The target is a type II toxin-antitoxin system death-on-curing family toxin from Thermoleophilia.

Target sequence: MIPRWRPTVEDYLDLAAVVLDTEHGTLARLPRAALAESAVEAPFASFGGQEAYPDLVEQAAVLVEHLVQNHPLPDGNKRAGFLMAARFLEANGRPWGPQDVERDAGLIEELAAGRVSRAAVTAWITERSG

Starting binder: MSKKEFYLRFFRRLAKRYPGEKIAKLIEAFKDESEEELFEYFVAFQAARSPFEIYLLLLVLLNKRGLDPFDDDDEEEEEQ

Modelled complex:
């Protein structure tokens, strides 16, 4: 049994720094960086030792929703949020692909606007990964 | 063939694997890049070990040219 890999806020900020062509420390010092901490922890929330989201795909949906909608970055929230979820899925044996940036960006745009349900995000991830 | 032609051929094959109008425009733009820049891109793609790393590299390059489909991202700045 292989333990599920979980991203840290440091993993996210390293990725975000690449996306924005800037430094991890610059992003980490912004007050909004606290929103990244909550977003990366949200998929793994539990109450009384019971996981709120035991399914990998649902965890990825929660992850991308929070990263895109919480705006932890001054820019690049759609790109960084999408890429973080793709990395999370791949690290857990569910690689994203085949590449289709226009299609993936289209769903992320709807997600950012609050126009899609959790079920729609989960279905998209199921179709686009694995 | 020249080194530049070799790199362009590599990227044309890459574009066939990764469909999309923005990817096609990116690869077309490589015709105007210097051989040195194309070598750097070639090395980066050769070093990539996973589908995630390929996707990341493509988005970085697309963004540099204003072709990133995620480029409508918000620009929220709170300065207190």
């Amino acid at each position: 049994m292989i333990p599920r890999w979980r991203p840290t806020v440091e993993d996210y900020l390293d990725l975000a720094a690449v996306v924005l062509d800037t430094e991890h420390g610059t992003l980490a010092r912004l007050p909004r960086a606290a929103l990244a901490e909550s977003a990366v922890e949200a998929p793994f929330a539990s109450f009384g030792g019971q996981e709120a989201y035991p399914d990998l795909v649902e965890q990825a949906a929660v992850l991308v929703e929070h990263l895109v909608q919480n705006h932890p970055l001054p820019d690049g929230n759609k790109r960084a949020g999408f890429l973080m979820a793709a990395r999370f899925l791949e690290a857990n044996g569910r690689p994203w692909g085949p590449q289709d940036v226009e299609r993936d960006a289209g769903l992320i745009e709807e997600l950012a606007a609050g126009r899609v349900s959790r079920a729609a995000v989960t279905a998209w991830i199921t179709e686009r990964s694995g | 063939m020249s080194k530049k032609e070799f790199y362009l051929r590599f990227f044309r094959r890459l574009a066939k694997r990764y469909p999309g109008e923005k990817i096609a425009k990116l690869i077309e733009a490589f015709k105007d890049e210097s051989e040195e820049e194309l070598f750097e891109y070639f090395v980066a793609f050769q070093a990539a070990r996973s589908p995630f790393e390929i996707y990341l590299l493509l988005l970085v390059l697309l963004n540099k040219r204003g072709l990133d489909p995620f480029d409508d991202d918000d620009e929220e700045e709170e300065e207190q």

Every structure and every verdict on binding here comes from computation, not from experiment.

What does Asp68Leu do to the starting binder? The substitution is computed to be strongly unfavorable. The binder's loop residue Asp68 rests against the target's Arg79 and forms a salt bridge with it, whereas the variant cannot be placed reliably. Leucine has no charge to offer the arginine, which probably explains the loss. The starting design remains the incumbent, the best design so far.

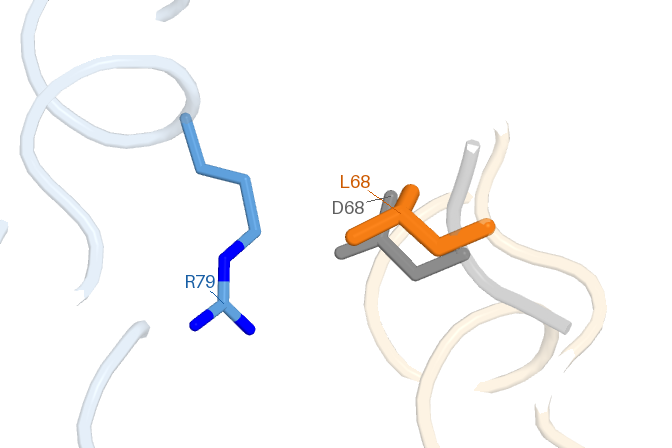
Asp68Leu beside target Arg79, with the old side chain in gray, the new one in orange and target residues in blue. The close-ups each come from a single predicted structure, whose polar contacts are dashed; a bond that most other predictions lack is treated as absent in the text.

How do Tyr18Arg, Leu56Pro, Asn63Thr and Asp73Pro fare together? This step is computed to be highly unfavorable. In the incumbent, binder Tyr18 touches target Gln99, Leu56 meets target Leu15 and Val18, Asn63 hydrogen-bonds to target Arg79, and Asp73 bonds to the target backbone from Gly76 to Lys78. The variant has no dependable pose. Proline at 56 may disrupt the binder's fourth helix, though no single substitution can be blamed.

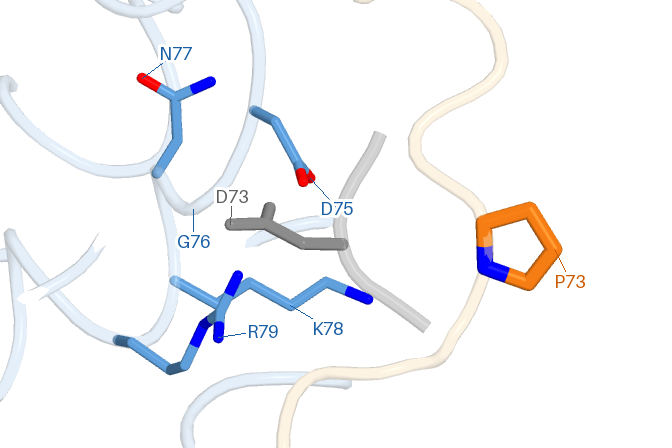
Asp73Pro, overlaid on the earlier design's pose, with target Asp75 through Arg79.

What about Ser50Ala, Tyr55Phe, Phe70Tyr and Asp73Asn? The set is computed to be very unfavorable, and its placement is uncertain. It removes the hydroxyls through which binder Ser50 and Tyr55 can bond to target Glu90 and Asp104, and neutralizes binder Asp73. It also adds a hydroxyl to binder Phe70, which nestles among target Lys78, Arg79, Phe82, Ala105 and Ile108. Any of these modest changes could be responsible.

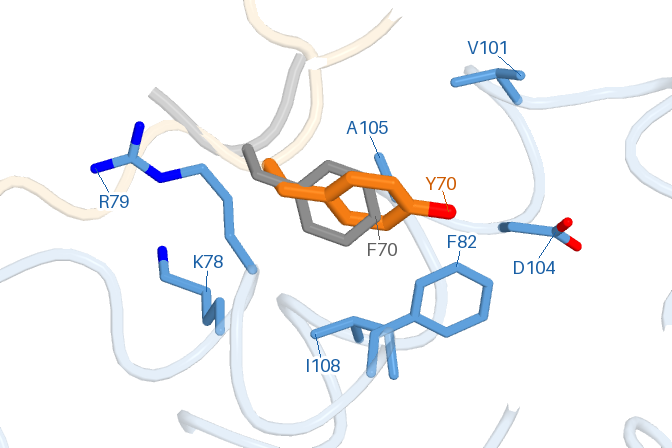
Phe70Tyr among target Lys78, Arg79, Phe82, Ala105 and Ile108.

Where do Tyr18Thr, Ser50Asn, Phe52Arg and Asp73Gln lead? They are computed to be plainly unfavorable, again without a trustworthy pose. All four positions touch the target in the incumbent, with binder Phe52 lying against target Leu15, Leu83, Ala86 and Arg87. A positive charge seems ill suited to that largely nonpolar patch, but its effect is not isolated.

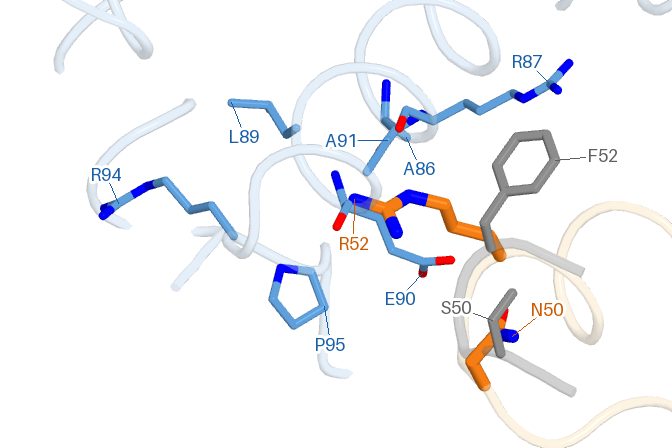
Phe52Arg and Ser50Asn, overlaid on the earlier design's pose, near target Ala86, Arg87 and Glu90.

What happens with Leu59Ile, in the binder's fourth helix? It is computed to be strongly favorable. Leucine contacts target Leu83, and isoleucine keeps that contact while also reaching target Arg79. Nearby, binder Ile54 and Leu58 now meet target Pro98 and binder Tyr55 meets Leu83, although binder Pro69 loses target Glu102. Branching closer to the backbone may let the helix sit more snugly. This variant becomes the incumbent.

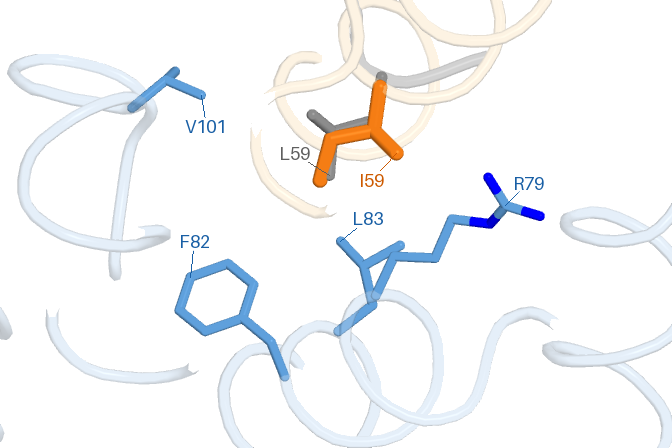
Leu59Ile with target Arg79, Phe82, Leu83 and Val101.

What comes of adding Glu37Val, Phe42Tyr, Tyr55Asn and Glu79Asn? The combination is computed to be clearly favorable. Binder positions 37, 42 and 79 have no lasting target contact before or after. Binder Tyr55 spreads across target Phe82, Leu83, Trp96 to Pro98 and Val101, and bonds to Asp104. The smaller asparagine keeps Phe82 and Pro98 and bonds to the Trp96 backbone instead.

Binder Ile59 also gains target Phe82, and binder Leu56 trades target Leu15 for Leu83. Position 55 is a plausible contributor, but the credit belongs to the group, and all four substitutions enter the new incumbent.

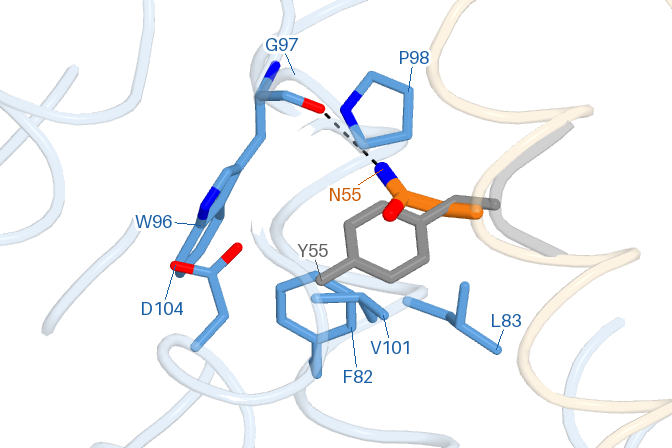
Tyr55Asn with target Phe82, Trp96, Pro98 and Asp104.

How does the incumbent take Lys22Leu, Phe70Val, Asp72Asn and Glu75Gln? The result is computed to be highly unfavorable. At binder position 70, valine loses target Phe82 and Ile108. Binder Asp72 has a salt bridge to target Arg79 and bonds to the backbone from Asn77 to Arg79, while asparagine merely touches target Asp75. Binder positions 22 and 75 lose their backbone bonds to target Glu102 and Pro74, respectively. These losses probably add up.

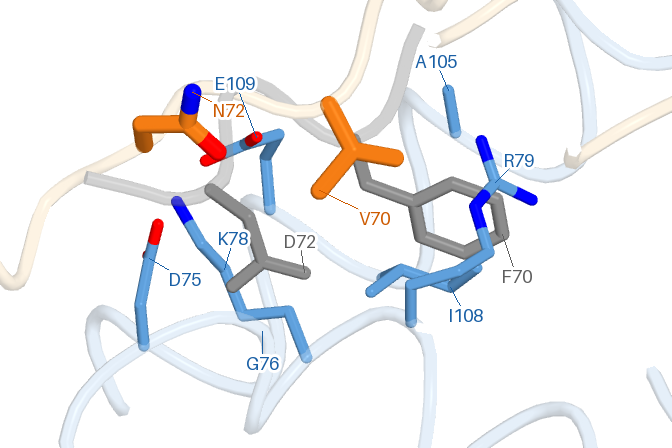
Phe70Val and Asp72Asn with target Asp75, Lys78, Arg79 and Ile108.

What is the effect of Leu58Trp? It is computed to be very unfavorable. Binder Leu58 only grazes target Pro98 in the incumbent, and the tryptophan variant has no reliable placement. So slight a contact does not explain the result, though the bulky ring might crowd the interface or the binder's own fold.

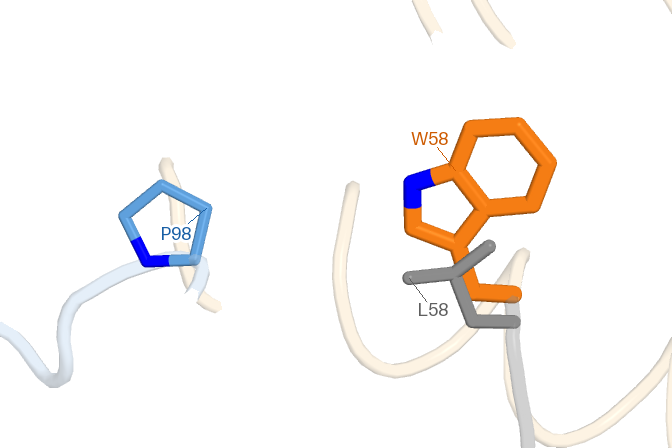
Leu58Trp next to target Pro98.

And Phe70Lys? This too is computed to be strongly unfavorable, with no credible pose. The binder's phenylalanine ring lies against target Phe82, Ala105 and Ile108, flanked by Lys78 and Arg79. Lysine likely fills that space poorly while bringing a positive charge close to two others.

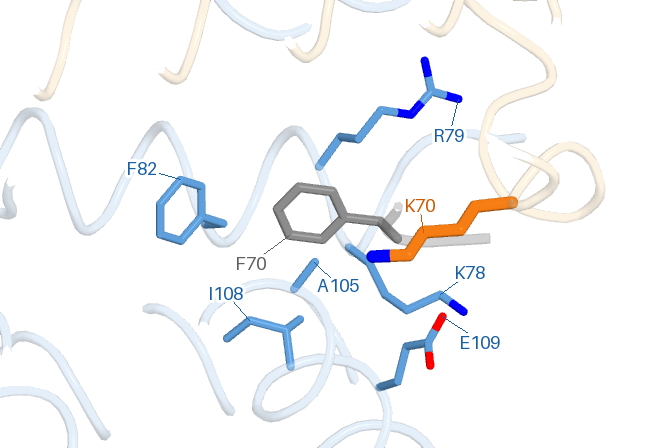
Phe70Lys, overlaid on the earlier design's pose, among target Lys78, Arg79, Phe82 and Ile108.

What follows from Gly20Ala, Pro51His, Leu56Ala and Phe70Tyr? Together they are computed to be highly unfavorable, and the binder's position becomes uncertain. In the incumbent, Gly20 brushes target Glu102, Pro51 rests on target Pro95, and Leu56 contacts target Val18 and Leu83, which alanine would struggle to reach. Tyrosine at binder position 70 has now appeared in two losing sets, though never alone.

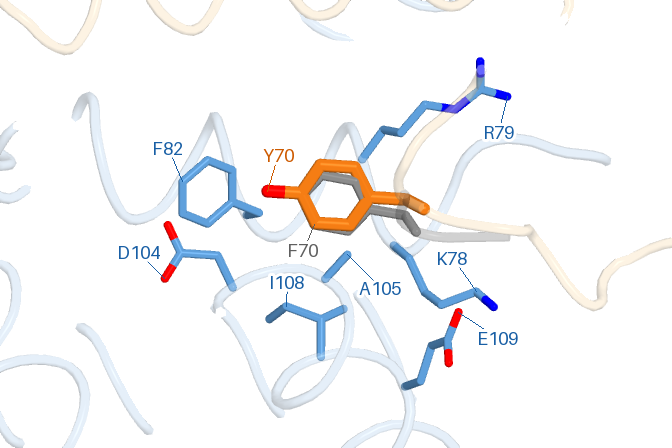
Phe70Tyr with target Lys78, Arg79, Phe82, Ile108 and Glu109.

What does Asp68Gly change? The step is computed to be very unfavorable. The binder's salt bridge from this position to target Arg79 disappears, and glycine makes no persistent contact. Binder Phe70 also loses its backbone bond to target Lys78, and new contacts with target Glu90 and Glu109 evidently do not compensate. With leucine also losing here, the negative charge appears to matter.

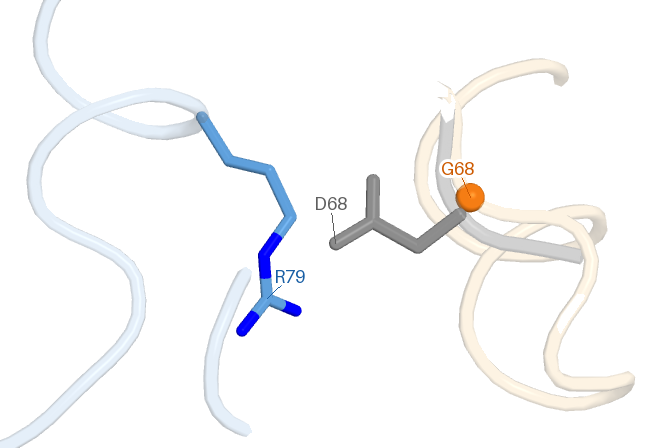
Asp68Gly beside target Arg79.

How do Ile23Phe, Asn55Ser, Asp71Phe and Glu75Lys compare with the incumbent? They are computed to be strongly unfavorable. Binder positions 23 and 71 keep their backbone bonds to target Glu102 and Lys78, and Phe71 now leans on target Glu109. However, binder Ser55 only skims the target and lacks the bond to Trp96, while binder Lys75 loses the bond to target Pro74. Either loss could contribute.

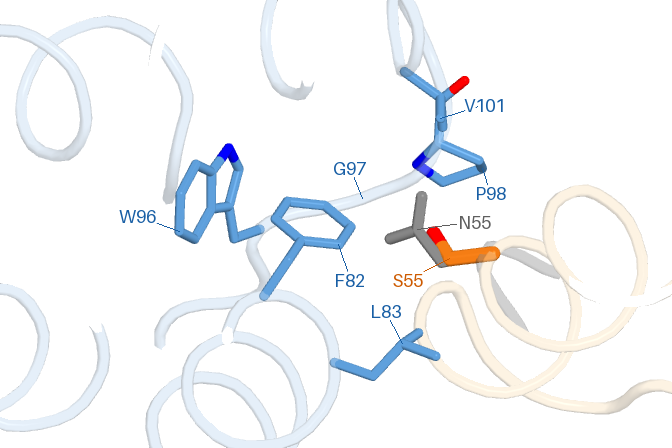
Asn55Ser with target Phe82, Trp96 and Pro98.

What about Asp71Gly by itself? The prediction is highly unfavorable. Binder Asp71 sits near the like charge of target Glu109, but its backbone bonds to target Lys78. Glycine removes the charge yet hardly touches Lys78, and binder Asn55 loses its bond to target Trp96. Added flexibility in the loop may cost more than the relieved repulsion returns.

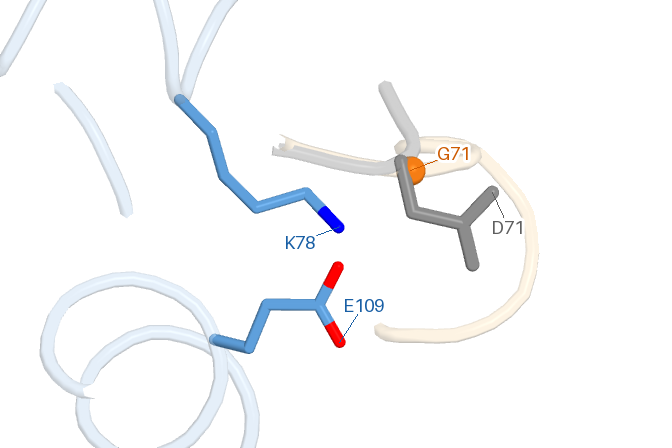
Asp71Gly near target Lys78 and Glu109.

What do Arg17Tyr, Glu21Met, Ile23Met and Asp71Glu bring? This set is computed to be very unfavorable. The binder shifts on the target, and its backbone at positions 21 to 23 no longer bonds to target Glu102. Binder Met21 meets target Phe82 instead, Glu71 loses the bond to target Lys78, and position 17 stays peripheral. With the pose changed, the cause is hard to assign.

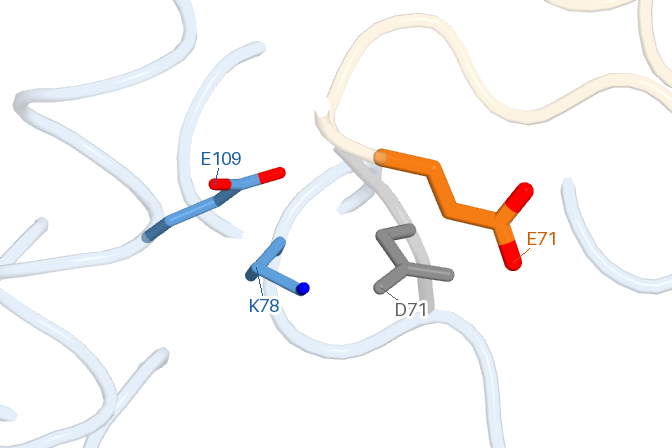
Asp71Glu near target Lys78 and Glu109.

How does Asn55Arg perform? It is computed to be strongly unfavorable. The binder's arginine keeps target Phe82 and the Trp96 backbone bond, and adds a bond to Gly97. Yet it loses target Pro98, as does binder Ile54, and binder Pro51 leaves target Pro95. The long side chain may keep the helix from settling against this target loop.

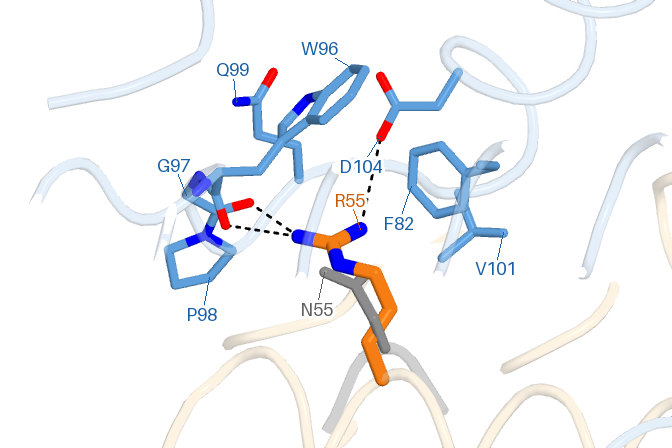
Asn55Arg with target Phe82, Trp96, Gly97 and Pro98.

What is the outcome of Lys22Arg? This substitution is computed to be highly unfavorable. Binder Arg22 forms a new salt bridge with target Glu102, but the backbone bonds from binder positions 21, 22 and 23 to that glutamate all vanish. Binder Glu21 also ends up near its like charge. The salt bridge appears to be a poor exchange for the backbone arrangement.

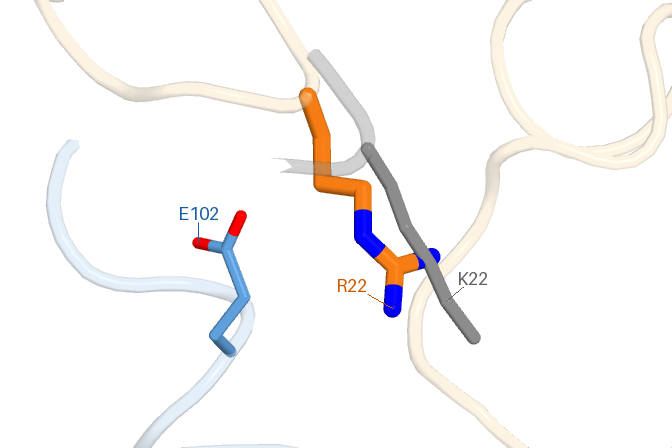
Lys22Arg beside target Glu102.

The best design overall carries Glu37Val, Phe42Tyr, Tyr55Asn, Leu59Ile and Glu79Asn. It is computed to be far more favorable than the start, and its interface is predicted with confidence.

Final binder: MSKKEFYLRFFRRLAKRYPGEKIAKLIEAFKDESEEVLFEYYVAFQAARSPFEINLLLIVLLNKRGLDPFDDDDEEEENQ

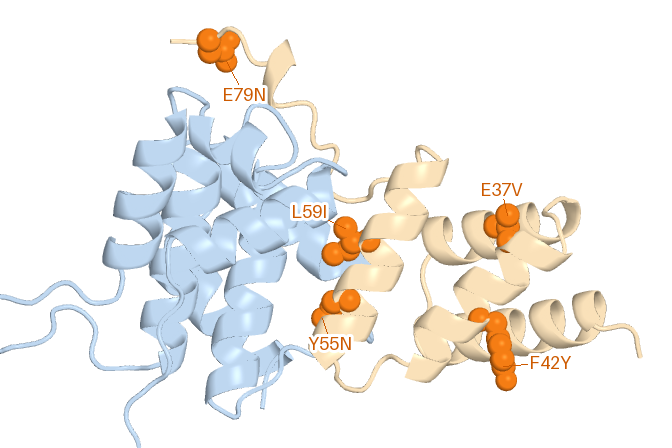
The final complex, with the target in pale blue, the binder in pale orange and side chains that differ from the start as orange spheres.

For this target, the predictions favor a binder helix that lays nonpolar side chains against target Leu15, Val18, Phe82 and Leu83, using Phe52, Leu56 and especially isoleucine at 59. At binder position 55, the best design has a compact asparagine that bonds to the target's Trp96 backbone. In the loop after the helix, the predictions favor Phe70 against target Phe82, Ala105 and Ile108, and Asp68 paired with target Arg79. Binder Asn63 and Asp72 also engage that arginine, though neither is tested alone. Binder Lys22 and Asp71 are worth keeping, apparently for the backbone bonds they support to target Glu102 and Lys78.

The predictions argue against uncharged replacements at binder position 68, lysine at 70, glycine at 71, tryptophan at 58, and arginine at 22 or 55. A new salt bridge or hydrogen bond seems a poor bargain here when it displaces the contacts around it.